# Fitting a nanobody to a Por secretion sorting domain

The target is a Por secretion system C-terminal sorting domain-containing protein from *Neolewinella agarilytica*, and the sequence used here may be just one domain of it.

Target sequence: MVNINFTAEASGEAVLSLTDMMGRTISQRSLQVTEGLQTQTVDLSNTASGAYLLRVNVDGRQMVKRIVRQ

Starting nanobody (VHH): QVQLVESGGGVVQTGDSLMLSCTVSGHTSGIGALGWFRQTPRKQREFVAAIFVTDDTPIYGNSVKGRFTVSRDNAKNMVYLRMNSLKPEDTAVYFCAVDLNKEWLDTGAEHWDYWGQGTQVTVSS

Folding the sequences together gives this model.
Amino acid sequence: MVNINFTAEASGEAVLSLTDMMGRTISQRSLQVTEGLQTQTVDLSNTASGAYLLRVNVDGRQMVKRIVRQ
Amino acid sequence: QVQLVESGGGVVQTGDSLMLSCTVSGHTSGIGALGWFRQTPRKQREFVAAIFVTDDTPIYGNSVKGRFTVSRDNAKNMVYLRMNSLKPEDTAVYFCAVDLNKEWLDTGAEHWDYWGQGTQVTVSS
């Protein structure tokens, strides 16, 4: 489990997706967020070592974090 | 402070390829990502592509995925945008930009720290 923090600039539905470097979606979930700091967890227990992209899409705005497992 | 200078713009025809270059200078050690945006008159700047400086991982906007490639040459302090299969809809001023945030890359232009002057790309039908 990895904790992540991001700031939502508006309330709405957020889509969190984890992809590998080849663009394959590993996991995806939706949640409701409120404006302000959001703290969420991402489960990496079933992923191989390597780099991954975590994408957070809120109302068309996308934030991307590179995550390295191990 | 970081300075950015774009080059390589011009007038081309639908289906052509074009490569834009951006020279990056100044205090470059704090850069998290290098990117490209584009803007048409009366619209907000649209995210095109970016590259993480730590490992050259590319990120693309949906409208250009599969057609454009972002890359860089760290030894020359250059970032490039190769544009293939150009369409009239790609006509815009293209901007090179720097994001100092090493944790998150935000596709919203207001979150990028330094900008170049822009270079015009015009794609004729």

Residues are numbered sequentially along each chain, not by an antibody scheme. Every structure and every effect on binding described here is a computer prediction, not a measurement.

The site lies mostly on β-strands. It centres on the target's Arg61, Gln62, Met63, Val64, Lys65 and Arg66, with Asn5, Phe6 and Leu53 through Val56 on other strands, and Glu9 and Met21 in loops.

At the start, the binder's CDR2 loop gathers around the target's Arg66 and Leu53. Its CDR3 loop runs along the central strand, forming backbone hydrogen bonds with the target's Gln62 and Val64. Each trial alters the best design so far, called the template, and is judged against it. All changes are in the binder.

## CDR2 and CDR3 along the central strand

Trial 1 combines Ile59→Met, Trp104→Phe and Asp106→Glu, and it scores below the template. In the template, Ile59 touches the target's Leu53, Asp106 forms a salt bridge with its Arg61, and Trp104 lies against a patch including its Phe6, Val56 and Met63. Phenylalanine lacks the ring NH with which Trp104 can bond to the target's Asn5 backbone. That may matter, but the variant has no reliable pose to inspect.

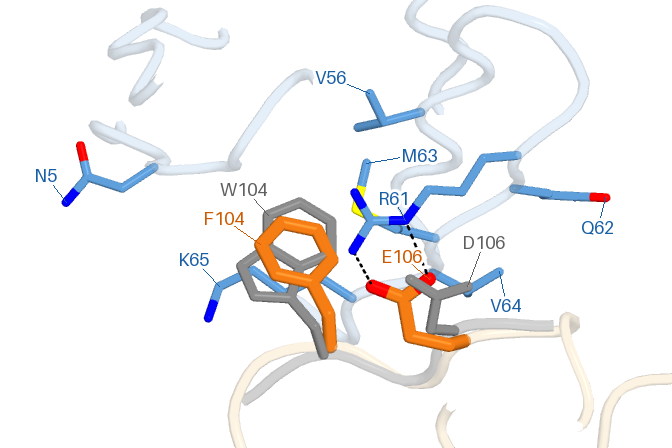
Trp104→Phe and Asp106→Glu near the target's Asn5, Val56, Arg61 and Met63, with old side chains gray, new ones orange and target residues blue. Dashes in these pictures mark polar contacts in a single prediction; a bond that most other predictions lack is treated as absent in the text.

Trial 2, with Phe52→Trp, Thr54→Glu and Leu105→Val, is expected to help and becomes the template. Phe52 touches only the target's Arg66, whereas the larger tryptophan also reaches Leu53, Val64 and Lys65. Glu54 turns a hydrogen bond to that arginine into a salt bridge, and Val105 preserves the backbone bond to the target's Val64. The credit cannot yet be divided.

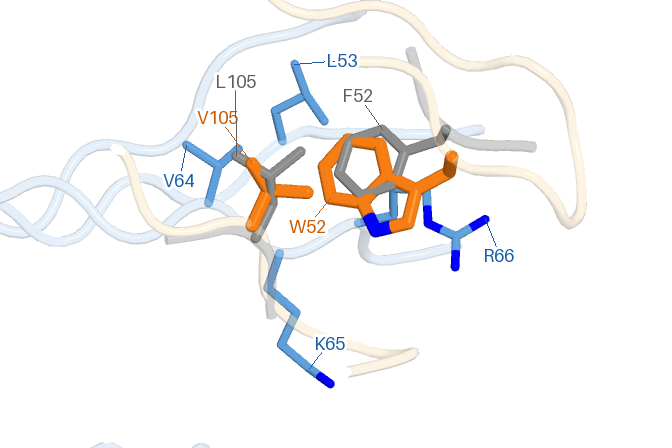
Phe52→Trp and Leu105→Val beside the target's Leu53, Val64, Lys65 and Arg66.

Trial 3 makes the single change Trp52→Val, which is inferior by the score. Valine holds no lasting contact with the target, and the binder's Glu54 loses its salt bridge. The big ring probably both covers surface and steadies its neighbour.

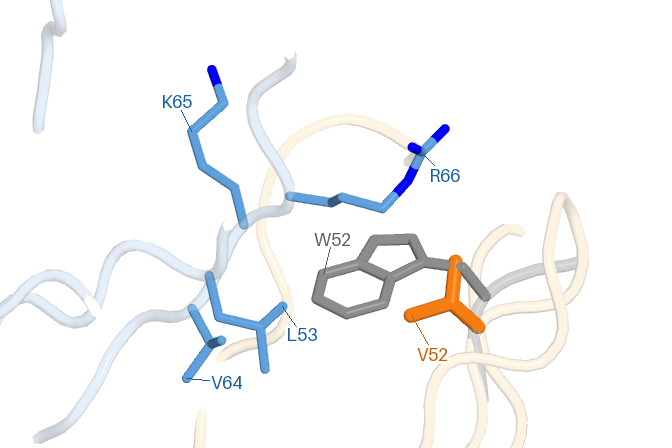
Trp52→Val with the target's Leu53, Val64, Lys65 and Arg66.

In trial 4, Trp52→Phe, Asp106→Asn and His111→Arg together score below the template. Phe52 again reaches only the target's Arg66, and neutral Asn106 cannot keep the salt bridge to its Arg61. New salt bridges, from Arg111 to the target's Glu9 and from the binder's Glu110 to Arg61, apparently do not compensate.

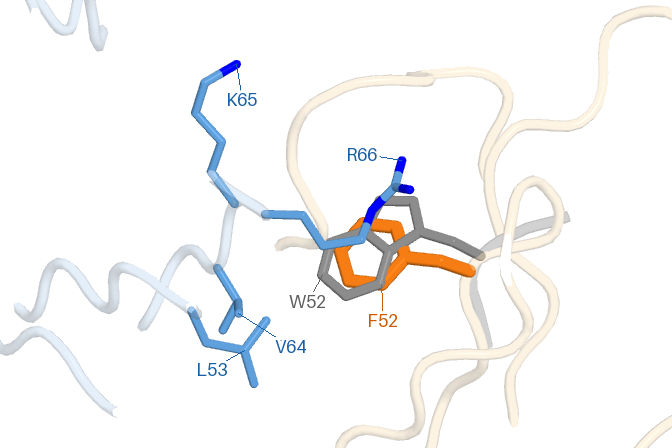
Trp52→Phe facing the target's Leu53, Val64, Lys65 and Arg66.

## CDR3 beside the target's Arg61 and Glu9

Trial 5 tests Gly108→Tyr and scores about level with the template, which stays. Where glycine has no stable contact, tyrosine rests on the target's Arg61. The binder's His111 loses its hydrogen bond to that arginine, so gain and loss may cancel.

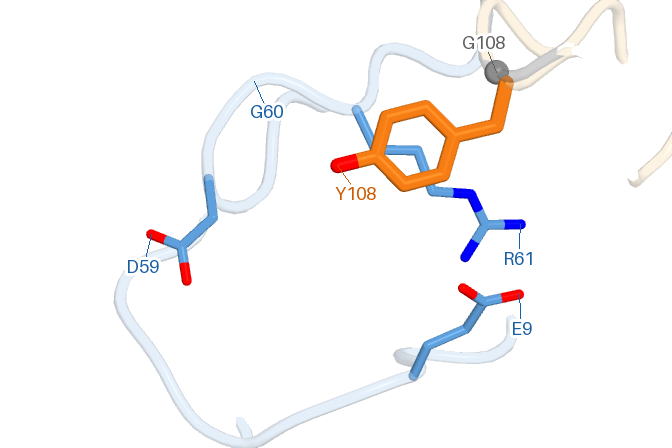
Gly108→Tyr near the target's Glu9 and Arg61.

Trial 6 brings Glu54→Tyr, Asp106→Glu and His111→Asn, a set expected to hurt badly. Glu106 keeps the salt bridge to the target's Arg61, but Tyr54 gives up the one to its Arg66. Asn111 only grazes Arg61 and lacks histidine's hydrogen bond to the target's Glu9. Weaker polar contacts at both ends of the site are a plausible cause.

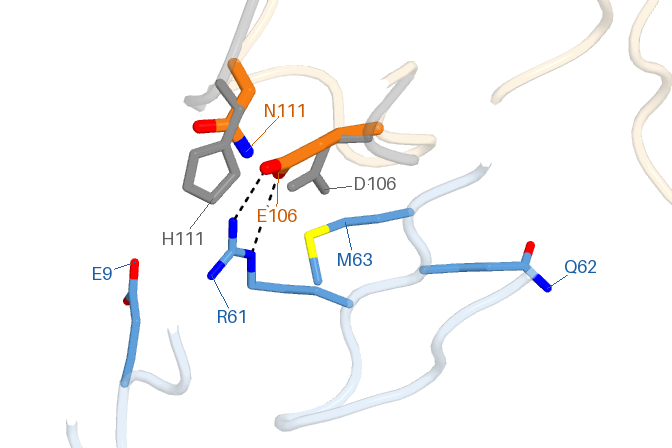
Asp106→Glu and His111→Asn with the target's Glu9, Arg61 and Met63.

Trial 7, Thr107→Leu, scores above the template and is carried forward. Threonine's extra hydrogen bond to the target's Gln62 backbone disappears, while the backbone pairing and side-chain packing remain. The binder's Glu110 also no longer sits near the like-charged Glu9 of the target. Relief of that repulsion, or burial of a more hydrophobic side chain, could explain the gain.

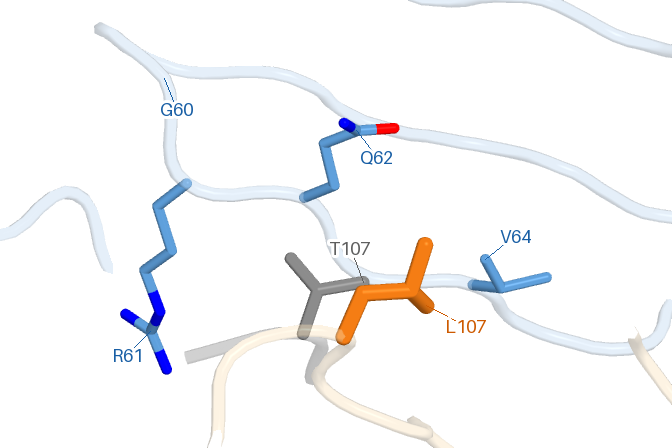
Thr107→Leu beside the target's Gln62 and Val64.

With His111→Lys in trial 8, the score hardly moves and histidine stays. Lysine upgrades a hydrogen bond with the target's Glu9 to a salt bridge but gives up packing on its Arg61, seemingly an even trade.

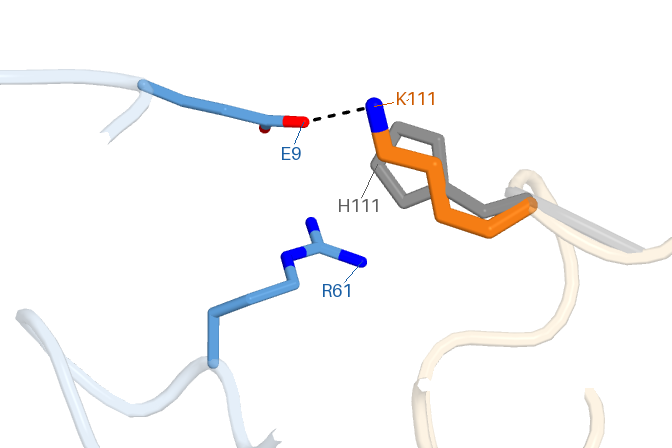
His111→Lys with the target's Glu9 and Arg61.

## The middle of CDR3 and the neighbouring loops

Trial 9 introduces Lys102→Arg, Val105→Ala and Leu107→Phe, and the result is far inferior by the score. All three positions keep their backbone hydrogen bonds, and Phe107 even reaches the target's Val64. The binder's Asp106 stops packing on the target's Arg61 and the repulsion between Glu110 and the target's Glu9 returns, but these shifts hardly explain so large a drop.

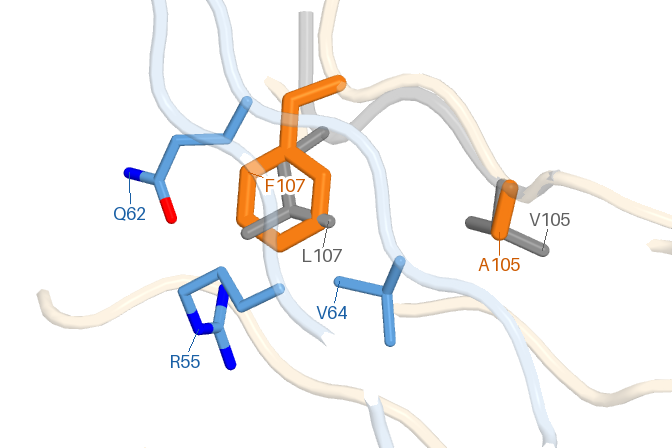
Leu107→Phe and Val105→Ala near the target's Arg55, Gln62 and Val64.

Trial 10 joins Trp104→Leu, Val105→Ser and His111→Glu, and scores far below the template. No dependable pose emerges. Leucine is smaller than tryptophan and has no side-chain hydrogen bond donor, serine favors strands less than valine, and glutamate could repel the target's Glu9. Any of these might contribute.

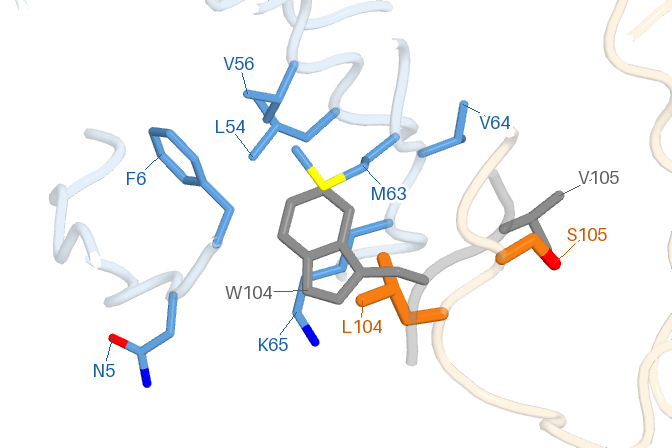
Trp104→Leu and Val105→Ser with the target's Asn5, Phe6, Val56, Met63 and Val64.

Trial 11 pairs Leu34→Asn in CDR1 with Pro58→Ala in CDR2, and the pair is superior by the score, giving a new template. Neither position holds a contact with the target before or after. The only new feature is an unfavorable approach of the binder's Lys65 to the target's Arg55, so contacts do not explain the gain. An effect on loop shape is possible.

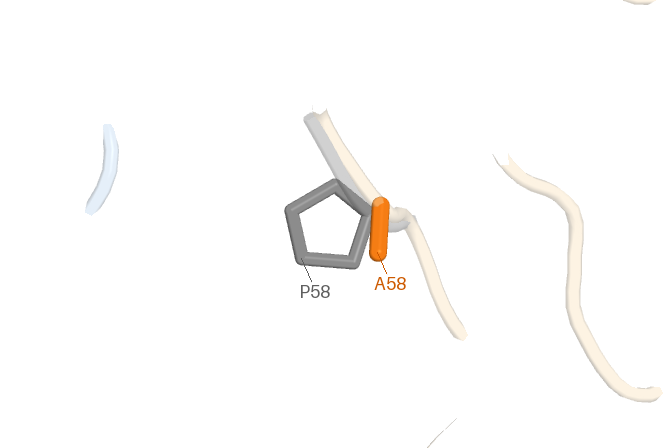
Pro58→Ala, with no target residue close enough to be drawn.

## The charged flanks of the site

Trial 12, Asp106→Tyr, is expected to make little difference and is not kept. The salt bridge to the target's Arg61 gives way to packing on its Met63, and the binder's His111 comes off Arg61. Hydrophobic contact seems able to stand in for the charge pair here.

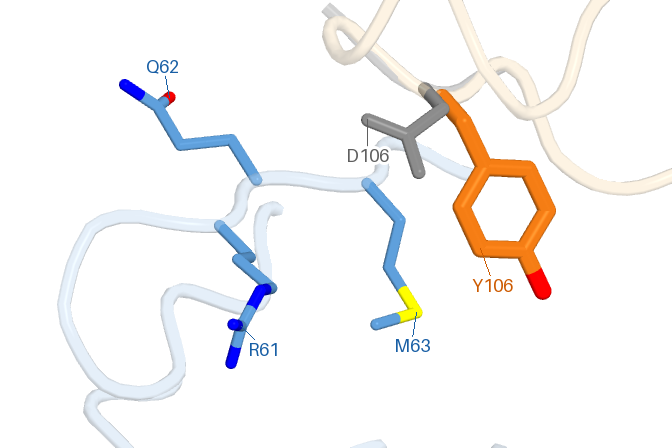
Asp106→Tyr beside the target's Arg61 and Met63.

In trial 13, Asp55→Tyr with Ile59→Phe is expected to hurt. Phe59 touches the target's Leu53 and Val64 just as isoleucine does. Tyr55 still lies against the target's Arg66 but cannot form a salt bridge, and the binder's Glu54 and Lys102 lose their bonds to that residue too. The collapse of this network is the likelier cause.

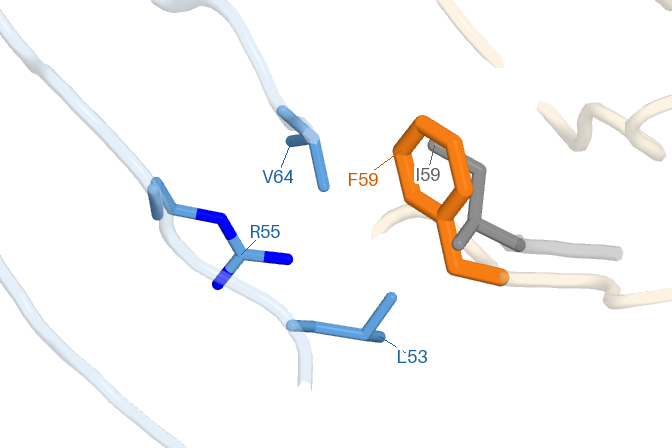
Ile59→Phe near the target's Leu53, Arg55 and Val64.

Trial 14 repeats His111→Lys on the current template and scores about the same, so histidine remains. Lysine again forms a salt bridge with the target's Glu9, but its positive charge now sits close to the target's Arg61, which may offset the attraction.

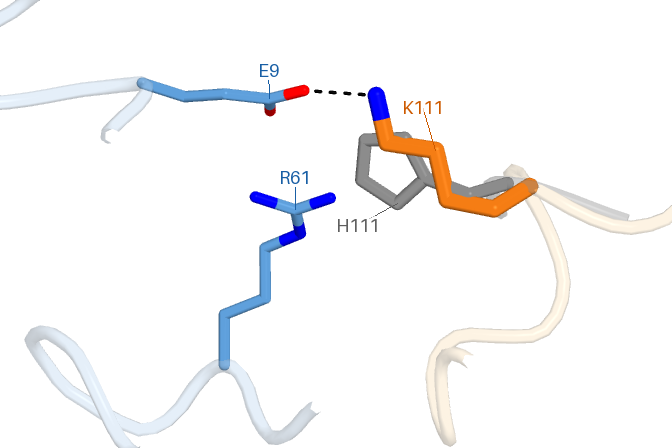
His111→Lys alongside the target's Glu9 and Arg61.

Trial 15 makes Glu54→Gln and Asp55→Lys, which together score far below the template. Both salt bridges to the target's Arg66 vanish, as does the backbone hydrogen bond from the binder's Lys102. Gln54 has no persistent contact, and Lys55 lays a positive side chain against the arginine. As in trial 13, this corner appears to need acidic partners.

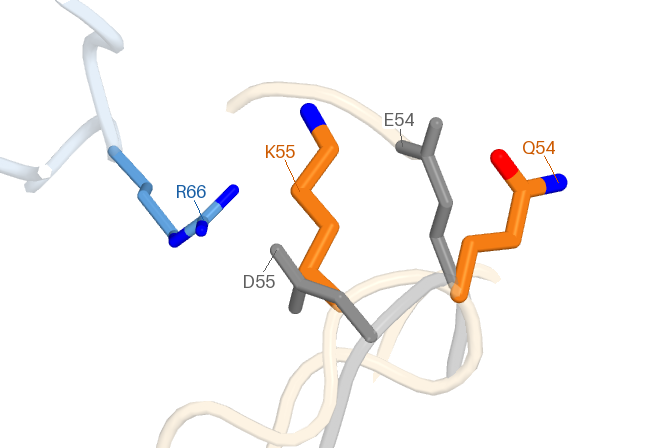
Asp55→Lys and Glu54→Gln beside the target's Arg66.

## CDR3 against the target's Arg61 to Val64

Trial 16 combines Asp106→Tyr and Gly108→Tyr, scores above the template and replaces it. Tyr106 trades the salt bridge with the target's Arg61 for packing on Met63. Tyr108, where glycine only brushes the target's Gln62, packs on Glu9, Arg61 and Gln62 and hydrogen-bonds to Glu9.

The binder's Glu110 takes over the bridge to Arg61 and its Leu107 reaches the target's Val64, while His111 loses its contacts. Each tyrosine is neutral alone, which suggests cooperation, although trial 5 uses an earlier template.

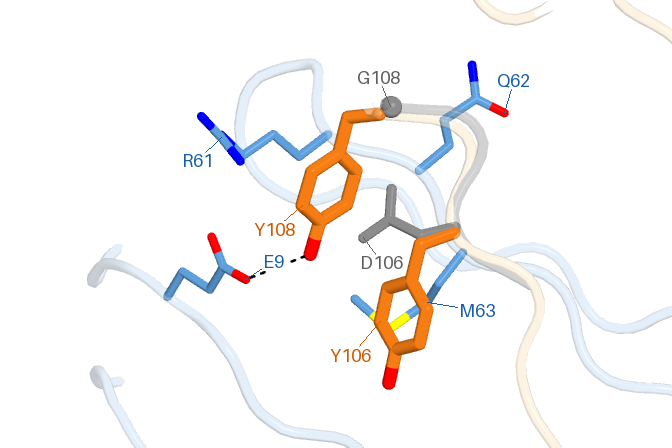
Gly108→Tyr and Asp106→Tyr with the target's Glu9, Arg61, Gln62 and Met63.

Trial 17, Val105→Phe, is far inferior by the score. Phenylalanine keeps the backbone bond to the target's Val64 and adds packing there, but the binder's Trp52 loses its hold on the target's Leu53, Val64 and Lys65. The new ring probably crowds the tryptophan out, so a local gain costs a broader contact.

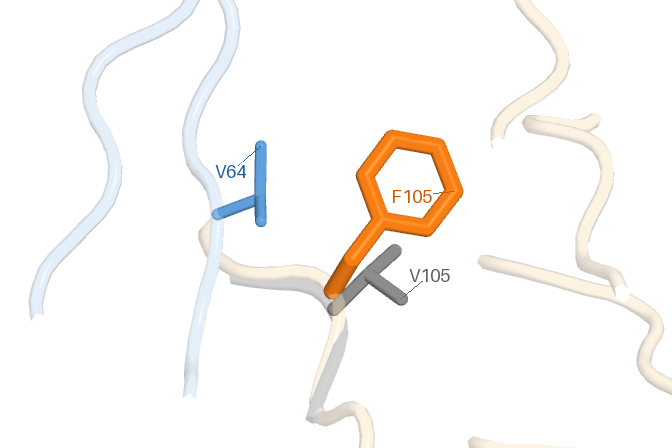
Val105→Phe next to the target's Val64.

Trial 18 applies Glu54→Val and Tyr108→Gly, changes expected to hurt when made together. Val54 barely reaches the target's Arg66, losing the salt bridge, and Gly108 leaves its Glu9 and Arg61 uncovered. The binder's Glu110 also exchanges its bridge to Arg61 for an unfavorable approach to Glu9. Either change could be responsible.

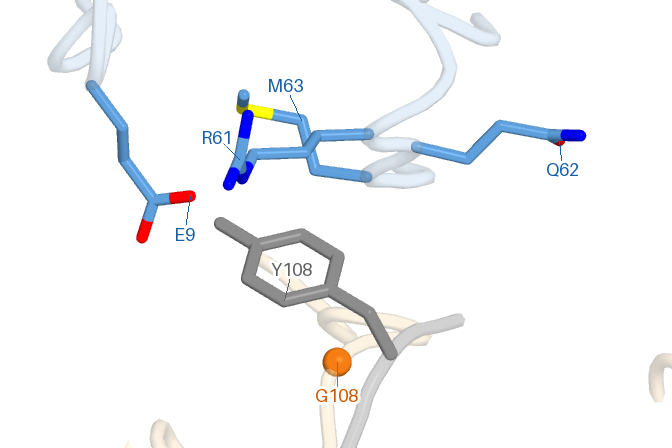
Tyr108→Gly near the target's Glu9, Arg61 and Gln62.

In trial 19, Tyr106→Glu and Tyr108→Phe score far below the template. Glu106 still touches the target's Met63 but forms no salt bridge. Phe108, lacking a hydroxyl, loses the hydrogen bond to the target's Glu9 and packs only on Arg61. The hydroxyl may hold the ring in place, though this pair does not isolate it.

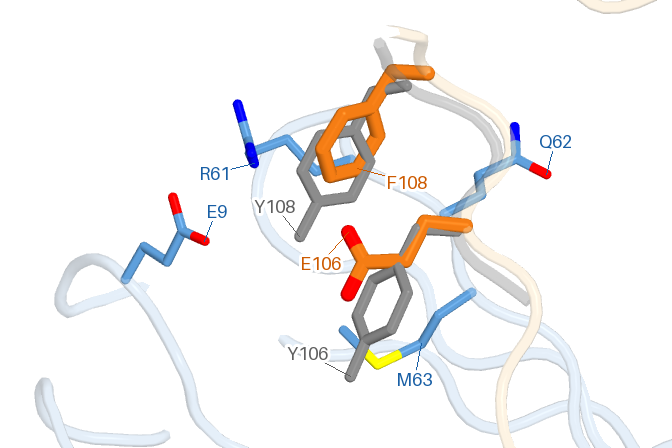
Tyr108→Phe and Tyr106→Glu with the target's Glu9, Arg61, Gln62 and Met63.

## The assembled interface

The best design overall is the template from trial 16. It carries Leu34→Asn, Phe52→Trp, Thr54→Glu, Pro58→Ala, Leu105→Val, Asp106→Tyr, Thr107→Leu and Gly108→Tyr. It scores far above the start, and its interface is predicted with confidence.

Final sequence: QVQLVESGGGVVQTGDSLMLSCTVSGHTSGIGANGWFRQTPRKQREFVAAIWVEDDTAIYGNSVKGRFTVSRDNAKNMVYLRMNSLKPEDTAVYFCAVDLNKEWVYLYAEHWDYWGQGTQVTVSS

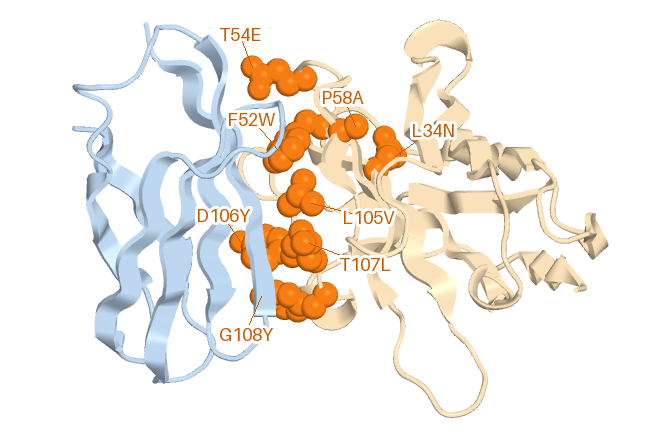
The whole final complex, with the target pale blue, the binder pale orange and side chains that differ from the start as orange spheres.

## What the target wants from a binder

The predictions favor a CDR3 that pairs its backbone with the target's Gln62 and Val64, using a compact valine at binder position 105 and leucine at 107. Tryptophan at 52 spans the target's Leu53 and Val64 through Arg66. Another at 104 covers the target's Phe6, Val56 and Met63, and both variants that replace it, each alongside other changes, lack a reliable pose.

On one flank, the models favor the binder's acidic Glu54 and Asp55 around the target's Arg66, with Glu103 meeting the target's Lys65. On the other, they favor tyrosines at 106 and 108 together, covering the target's Met63, Arg61 and Glu9, while the binder's Glu110 supplies the salt bridge to Arg61. Lysine at 111 offers no predicted advantage over histidine.

The predictions argue against shrinking either tryptophan, putting a bulky ring at 105, or removing negative charge near the target's Arg66. A new contact is worth judging by what it does to its neighbours as well as by what it adds.